# An antibody Fv against a START-like domain

The starting design was an antibody Fv that sat across helices, strands and loops of a START-like domain-containing protein from Bacteroidota.

Target sequence: MRSKYELEYTLNCSPKVLFSRLSTPEGLCEWFADNVIVEGDVFTFHWSKSESKARLITLRENKLVRFEWLDSEEPSTNYFEFRINIEELSGSLALIISDFAEAEEKEDAIFLWDSQISDLKRLLGM

Starting design: VH: QVQLQQSGPRLVRPSQTLSLTCAISGDSVSNTAVSWSWIRQSPSRGLEWLGRTRYKSRWLNDYAVSVKSRITVNPDTSRNQFTLQLNSVTPEDTALYYCAREVRSYRYKAYYFDYWGQGTLVTVSS VL: QSALTQPASVSGSPGQSITISCTGTSSDSKIRKFVSWYQQHPDKAPKVLLYEVSKRLSGVSSRFSGSKSGNTASLTISGLQAEDQADYHCSSFQPGNQMVFGGGTKLTVL

Modelled complex:
């Protein structure tokens, strides 16, 4: 059974700069995938041995991006989401990632997100 | 057909810098789908990954924790090669050094080394 | 001291099956889905056989198979042949974009 999990990463950048890396093929190509091709609202993400297609289903400028994987029979449990929050007290920017994984795959999925976000941080100069 | 050709001195004195070069044919050092790594092998440590360079909008370098303070891996796009610099060497750095191409196997950052250089035995002694 | 533990040597007779293990040694050296296996003949560079635990590279015999259970990955060679005599190394991708190898296993075909 796939279950939802959320990850939070503190970043030192503006919401606009981060949003462009989360929401555009050019931006996602810098860190998330090796190549990104868009046809309408469908993003095709390429890695050297694989590809996956997702539909961009929610876009709220500088706040939220949600993609739904098209190769799933259960759309309600097969999306991933980026959300940008500004902590009111500290003013710190947080990237919140929502995703789904089977229990036995969850540790590896989190490890992969940590690695991808590490790449993103370095590309943003952090 | 990808080929990796190594060059560099085979004897280095303690406290000096070990420098090796890996020339690439059949691929580009700026190929965004792969990384370019240095690996060494010794009887006492077996195979030991040292570091990599990868082009993704900019050059991203990762180094093994054990040598991070002494190592640099530099790409050279004009000559289509990459180099290893290991500073302040000791006799413990004596090993057979390989360069290798590192390929991802899925949308995870899982990787393997599909093409290797011929190896350069470097001896560190007085 | 290697980050992943492999037996120093294994042996088998032609036609038999043998298994080489690769076990994580710490939280920073765990066996994950990112396991690869390499074959190395004397005086040659390693050659990748498997990636992602069990996926074979093109041209690699189906006699080579891989599996993972918990913190241990395994390479199994069935129908052992004389040319299988070599050193075998496991590797696993780790946090911090690190790559670690096992200590290597010398396979002797009797």
């Amino acid at each position: 059974m796939r279950s939802k999990y959320e990850l939070e990463y503190t970043l030192n950048c503006s919401p606009k700069v981060l949003f462009s890396r989360l929401s555009t093929p050019e931006g996602l190509c810098e860190w998330f995938a090796d190549n990104v091709i868009v046809e309408g609202d469908v993003f095709t993400f390429h890695w050297s041995k694989s590809e996956s297609k997702a539909r961009l289903i929610t876009l709220r400028e500088n706040k939220l991006v949600r993609f739904e994987w098209l190769d799933s029979e259960e759309p309600s449990t097969n999306y991933f989401e980026f959300r940008i929050n500004i902590e009111e007290l500290s003013g710190s920017l947080a990237l919140i990632i929502s995703d789904f994984a089977e229990a036995e795959e969850k540790e590896d999925a989190i490890f992969l997100w940590d690695s991808q976000i590490s790449d993103l941080k370095r590309l943003l100069g952090m | 057909q990808v080929q990796l050709q190594q060059s560099g001195p085979r004897l280095v004195r303690p406290s000096q810098t070990l420098s090796l070069t890996c020339a690439i044919s059949g691929d580009s050092v700026s190929n965004t789908a792969v990384s370019w790594s240095w690996i060494r092998q010794s009887p006492s440590r077996g195979l030991e990954w040292l570091g990599r360079t990868r082009y993704k909008s900019r050059w991203l370098n990762d180094y093994a924790v054990s040598v991070k303070s002494r190592i640099t891996v530099n790409p050279d796009t004009s000559r289509n090669q990459f180099t290893l610099q290991l500073n302040s060497v000791t006799p413990e750095d004596t090993a057979l050094y390989y360069c290798a191409r590192e390929v991802r196997s899925y949308r995870y950052k899982a990787y393997y080394f599909d093409y290797w250089g011929q190896g350069t035995l470097v001896t560190v002694s007085s | 001291q290697s980050a992943l533990t492999q037996p120093a040597s294994v042996s088998g007779s032609p036609g038999q099956s043998i298994t080489i293990s690769c076990t994580g040694t710490s939280s920073d050296s765990k066996i994950r889905k990112f396991v690869s296996w390499y074959q190395q003949h004397p005086d040659k560079a390693p050659k990748v056989l498997l990636y992602e635990v069990s996926k074979r590279l093109s041209g690699v015999s189906s006699r080579f198979s891989g599996s993972k259970s918990g913190n241990t990955a395994s390479l199994t060679i069935s129908g052992l042949q004389a040319e299988d005599q070599a050193d075998y190394h496991c590797s696993s991708f780790q946090p911090g974009n690190q790559m670690v190898f096992g200590g290597g296993t010398k396979l002797t075909v009797l």

Binder residues carry H: for the heavy chain or L: for the light, and target residues have no prefix. Numbering is sequential along each chain.

CDR-H2 lay against E30, D34 and R122, while CDR-H3 reached from W47 and K49 to the helix bearing L112 and D119. The light chain gathered around F111 and the acidic residues nearby. Every structure and effect described here came from a computer prediction of the interface, not from measurement.

## The F111 patch and the heavy-chain loops

The first mutant combined L:R32T, L:F93S and L:N97S. In the parent, meaning the best design so far, L:R32 formed a salt bridge with E107 and joined L:F93 against F111, while L:N97 hydrogen-bonded to S115. The modelled interaction got far weaker. No reliable pose emerged, so lost packing and charge pairing were only a plausible explanation.

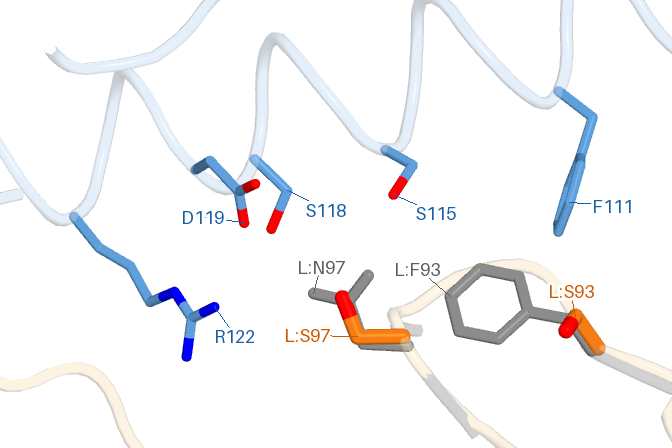
L:N97S and L:F93S are laid onto the parent's pose near F111, S115 and S118, with old side chains gray, new ones orange and target residues blue. Only one of the repeated predictions is pictured each time, with dashes for its possible hydrogen bonds; only those that persist from model to model count as bonds in the text.

H:R107A shortened an arginine that rested on W47 and W69. The prediction hardly moved. Alanine still met W47, and H:Y106 came to lie against that ring too, perhaps compensating.

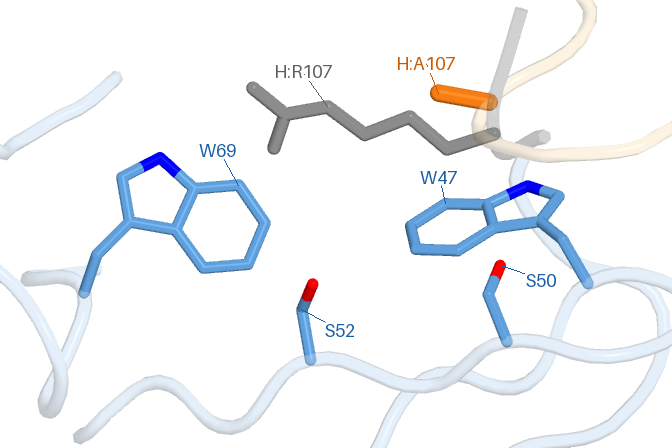
H:R107A is shown with W47, S50, S52 and W69.

H:Y112W enlarged an aromatic residue lying against K49. This mutant matched the parent in silico. Tryptophan leaned on the same lysine, and its extra surface apparently added little.

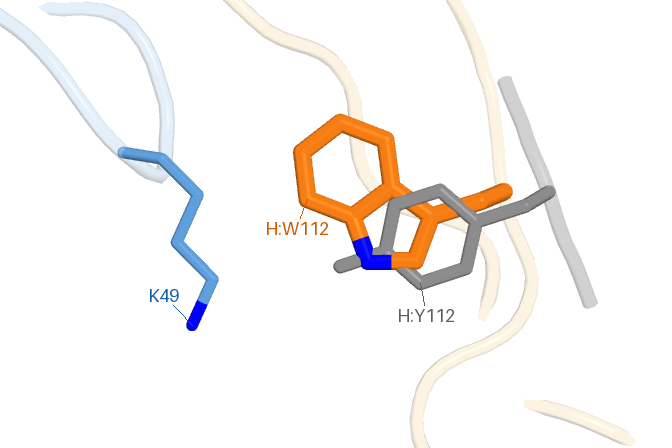
H:Y112W is shown beside K49.

Next came H:K56R, H:K109S and L:R32M. H:K56 had paired with D34, touched E30 and hydrogen-bonded to the backbone of C29 and A33. H:K109 had paired with D119 beside L112 and S115, and L:R32 with E107 beside F111. The mutant underperformed badly in silico and could not be placed with confidence. Removing positive charges from an acidic surface was a likely cause, though no single substitution could be blamed.

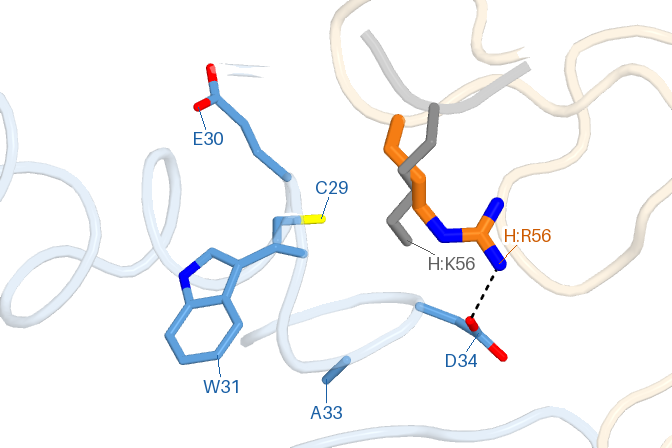
H:K56R is shown with C29, E30, A33 and D34.

H:K56L, L:F93L and L:P95D changed the lysine at D34 along with two residues that touched F111. Together they were expected to hurt severely. The pose was again uncertain, but leucine cannot form a salt bridge, and aspartate probably made a poor neighbor for a phenyl ring.

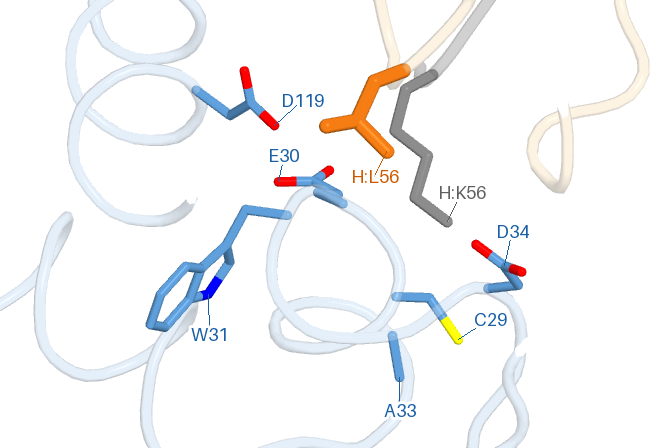
H:K56L is shown near E30, A33, D34 and D119.

Within CDR-H3, H:S105G, H:R107L and H:Y108W replaced a serine that grazed S48 and K49, the arginine on W47 and W69, and a tyrosine on L112. The computed interaction stayed about level. Glycine made no lasting contact, leucine kept W69, and tryptophan only brushed L112. New contacts from H:R104 to Q116 and D119, and from H:Y106 to W47, may have offset the losses.

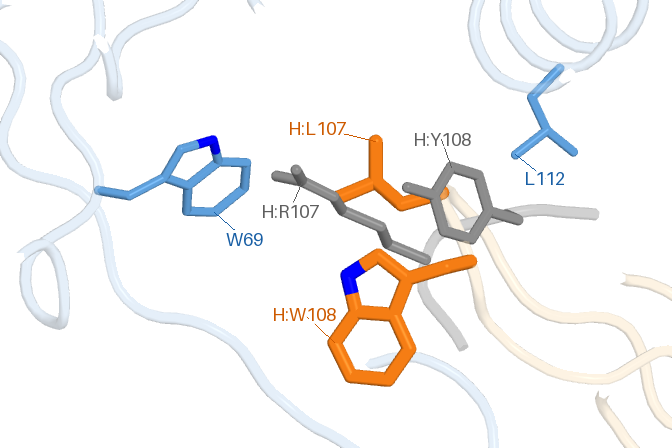
H:R107L and H:Y108W are shown with W69 and L112, with the old binder laid onto the new pose.

## CDR-L1 and the acidic end of the helix

L:K33S, also made on the starting design, removed a lysine that formed a salt bridge with E105. The modelled interaction got stronger, and this mutant became the parent. Serine hydrogen-bonded to D108, while H:R107 lost touch with W69. An exposed salt bridge on a flexible side chain is often worth little, so a short polar residue may have fitted this helix better.

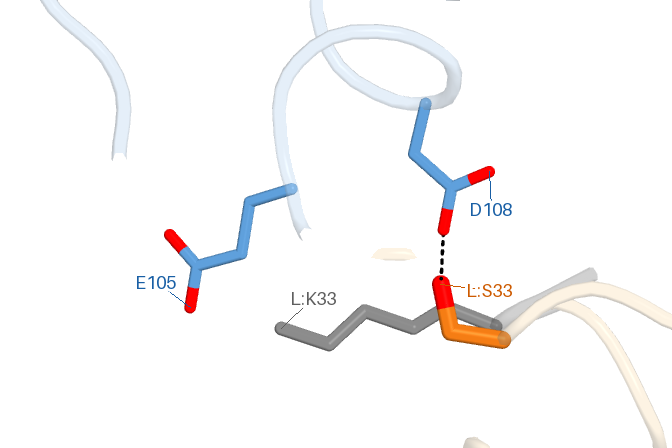
L:K33S is shown with E105 and D108.

## The tyrosines of CDR-H3

H:Y112H altered a tyrosine that, in the new parent, only skimmed K49. No real change was predicted. Histidine found no steady partner, suggesting that this position contributed little in that pose.

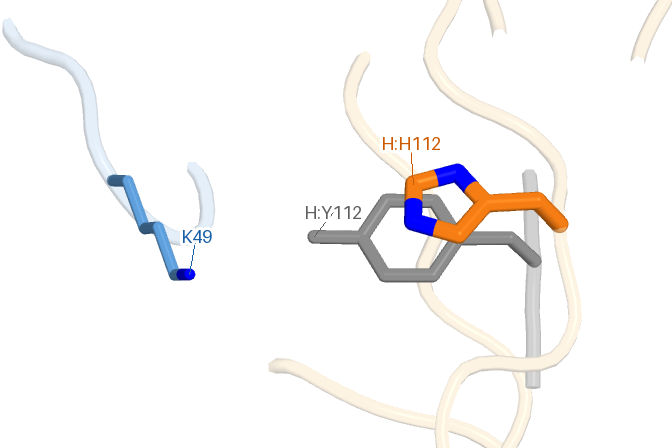
H:Y112H is shown next to K49.

H:Y106V removed a ring that lay on Q116 and hydrogen-bonded to D119. In silico, the mutant kept pace with the parent. Valine nestled against L112 and Q116, H:L60 reached D119, and H:R107 regained W69, so added packing may have balanced the missing hydrogen bond.

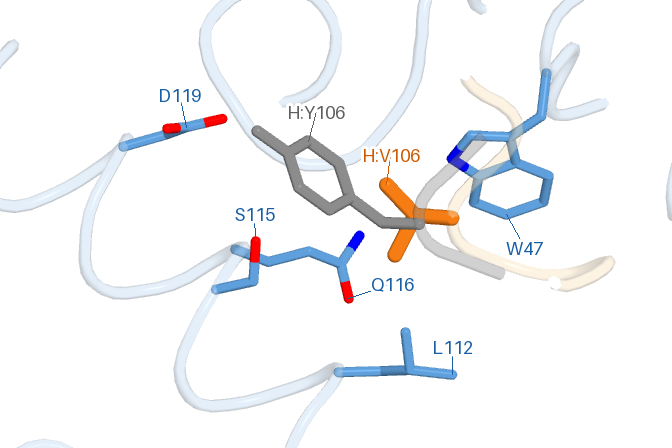
H:Y106V is shown among W47, L112, Q116 and D119.

## The surfaces around E30 and D108

H:S57E replaced a serine that sat against E30. The substitution was expected to hurt. Glutamate still touched E30 but brought its own negative charge close, and repulsion likely outweighed the return of H:R107 to W69.

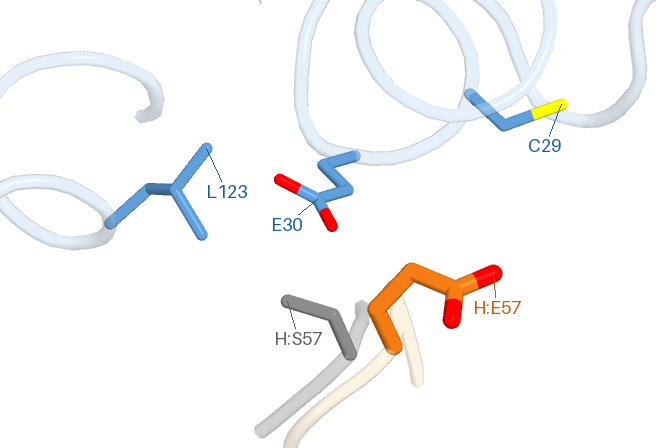
H:S57E is shown with C29, E30 and L123.

H:S57D, L:S33G and L:Q94L changed that same serine on E30, the serine bonded to D108, and a glutamine at the fringe of F111. The modelled interaction became much weaker. Aspartate placed a like charge by E30, glycine held D108 through its backbone, and leucine remained marginal to F111. Repulsion fitted the earlier glutamate result, although the light-chain substitutions could have added to the loss.

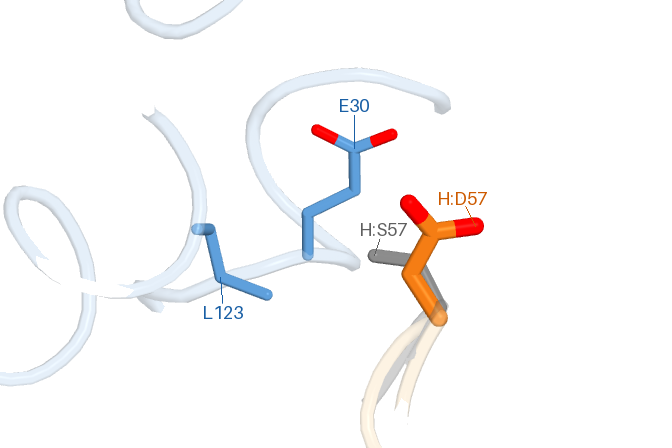
H:S57D is shown with E30 and L123.

L:S33Y, L:F34N and L:F93V came together. L:S33 had bonded to D108, L:F34 had covered D108, F111 and L112, and L:F93 had met F111. This mutant underperformed by a wide margin in silico. Tyrosine lay along E105 and D108 and made a backbone hydrogen bond to the latter, but asparagine and valine scarcely reached F111. Heavy-chain contacts shifted as well. Stripping both rings from F111 was a plausible cause, though it was not tested alone.

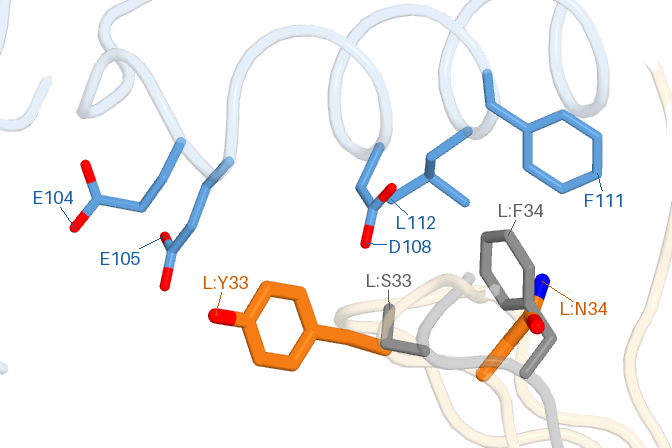
L:S33Y and L:F34N are shown with E105, D108, F111 and L112.

## The turn from W47 to S50

H:S105D put an acid in place of a serine that had made only glancing contact with W47 and S48. The modelled interaction got far stronger, and the substitution joined L:K33S in the parent. Aspartate packed against W47 and K49 and hydrogen-bonded to the backbone of K49 and S50 and to the S50 side chain. Nearby, H:A33 traded its contact with D34 for a backbone bond to S48, and H:K56 lost its bond to the target's A33. A carboxylate can accept hydrogen bonds from backbone amides and a hydroxyl at once, which probably suited this turn.

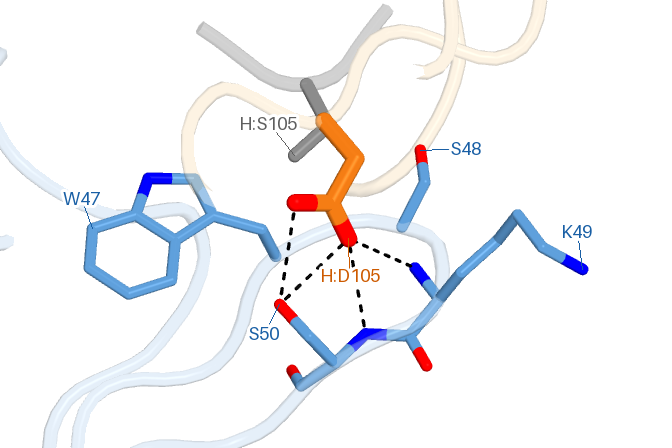
H:S105D is shown with W47, S48, K49 and S50.

## CDR-H2 and the edges of the site

H:L60F enlarged a leucine resting on R122. The expected effect was negligible. Phenylalanine covered D119 as well as R122, but H:R58 lost its hold on L123, so the changes may have cancelled.

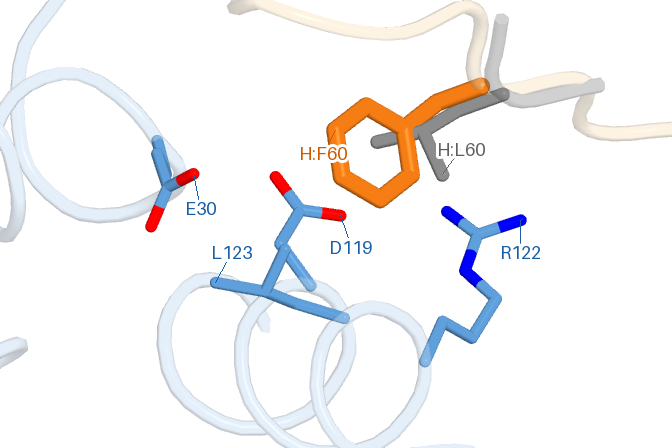
H:L60F is shown near D119, R122 and L123.

H:K56R and H:S57Y were combined with the reversion L:S33K. In the parent, H:K56 touched E30 and W31 and paired with D34, H:S57 touched E30, and L:S33 bonded to D108. The mutant fell far behind in silico. Yet arginine bridged to D34 and D119 and bonded to the target backbone, tyrosine stayed on E30, and lysine returned to E105. Giving up the serine at D108 probably contributed, and H:T32 lost a bond to the D34 backbone, but the contacts did not readily explain so large a drop.

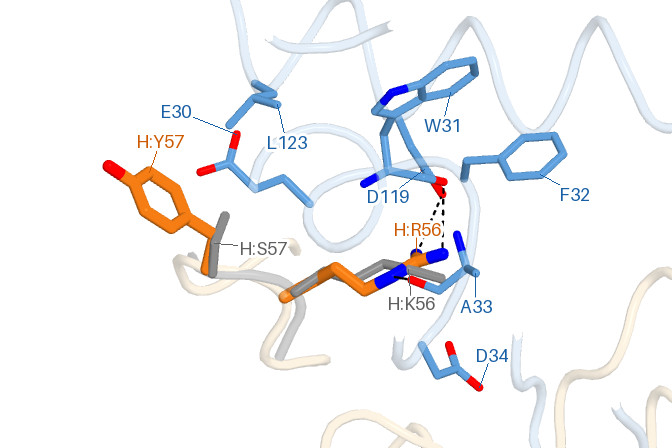
H:K56R and H:S57Y are shown with E30, W31, D34 and D119.

H:S57A took the hydroxyl off the serine beside E30. The predicted interaction held steady. Alanine kept that contact, although H:R58 lost a hydrogen bond to the L123 backbone. A small, uncharged side chain seemed to be enough.

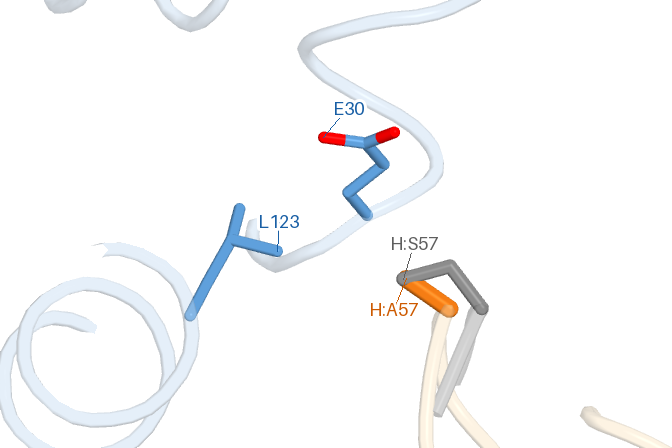
H:S57A is shown beside E30 and L123.

H:R58I, H:V103I and L:F34T were spread over three loops. H:R58 had touched and bonded to L123 while lying near the like-charged R21. H:V103 had rested on S48 and K49, and L:F34 on D108, F111 and L112. The mutant outperformed the parent in silico and was carried forward. H:I58 settled on R122 and H:I103 on K49, while L:T34 only grazed F111 and L112. Elsewhere, H:R104 gained a bond to S115, and H:A33 and H:K56 recovered their contacts with the target's D34 and A33. Relief of repulsion near R21 may have helped, but the substitutions were never separated.

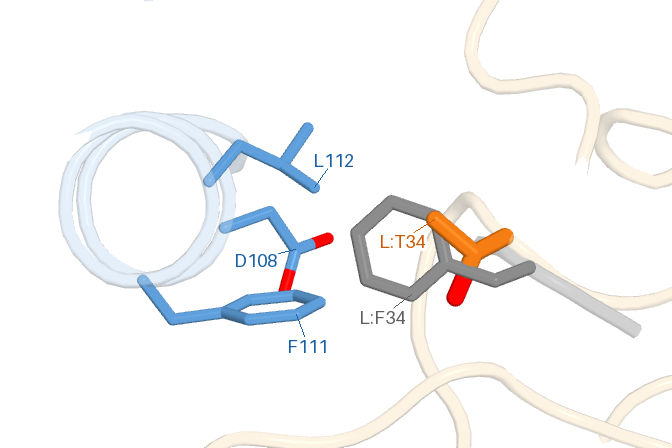
L:F34T is shown with D108, F111 and L112.

## The whole interface

That mutant was the best overall, with a modelled interaction far stronger than the starting design's. It carried H:R58I, H:V103I, H:S105D, L:K33S and L:F34T.

Final design: VH: QVQLQQSGPRLVRPSQTLSLTCAISGDSVSNTAVSWSWIRQSPSRGLEWLGRTRYKSIWLNDYAVSVKSRITVNPDTSRNQFTLQLNSVTPEDTALYYCAREIRDYRYKAYYFDYWGQGTLVTVSS VL: QSALTQPASVSGSPGQSITISCTGTSSDSKIRSTVSWYQQHPDKAPKVLLYEVSKRLSGVSSRFSGSKSGNTASLTISGLQAEDQADYHCSSFQPGNQMVFGGGTKLTVL

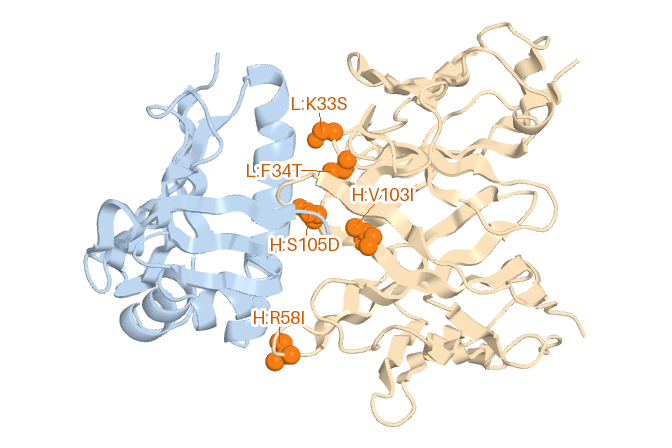
The final complex is shown with the target pale blue, the binder pale orange and the side chains that differ from the start as orange spheres.

The predictions most clearly favored short polar side chains at two places: aspartate at H:105, bonded into the turn at K49 and S50, and serine at L:33, bonded to D108. Each was expected to help on its own. Beside E30, they favored a small neutral residue at H:57, either serine or alanine, and argued against an acid.

The remaining preferences were less certain because they rested on combined substitutions. The predictions favored keeping lysine at H:56 for D34, arginine at L:32 for E107, and the nonpolar rings of L:F93 and L:P95 against F111. Every mutant that altered one of these did far worse in silico, even with the conservative H:K56R. The ring at L:34, by contrast, could give way to threonine, at least alongside isoleucines at H:58 and H:103.

H:60, H:106, H:107 and H:112 all touched the target in the final model, yet tolerated the substitutions tried. Above all, the predictions favored a binder that hydrogen-bonded to the turn and to D108, kept F111 covered and the charges at D34 and E107 paired, and avoided negative charge next to E30.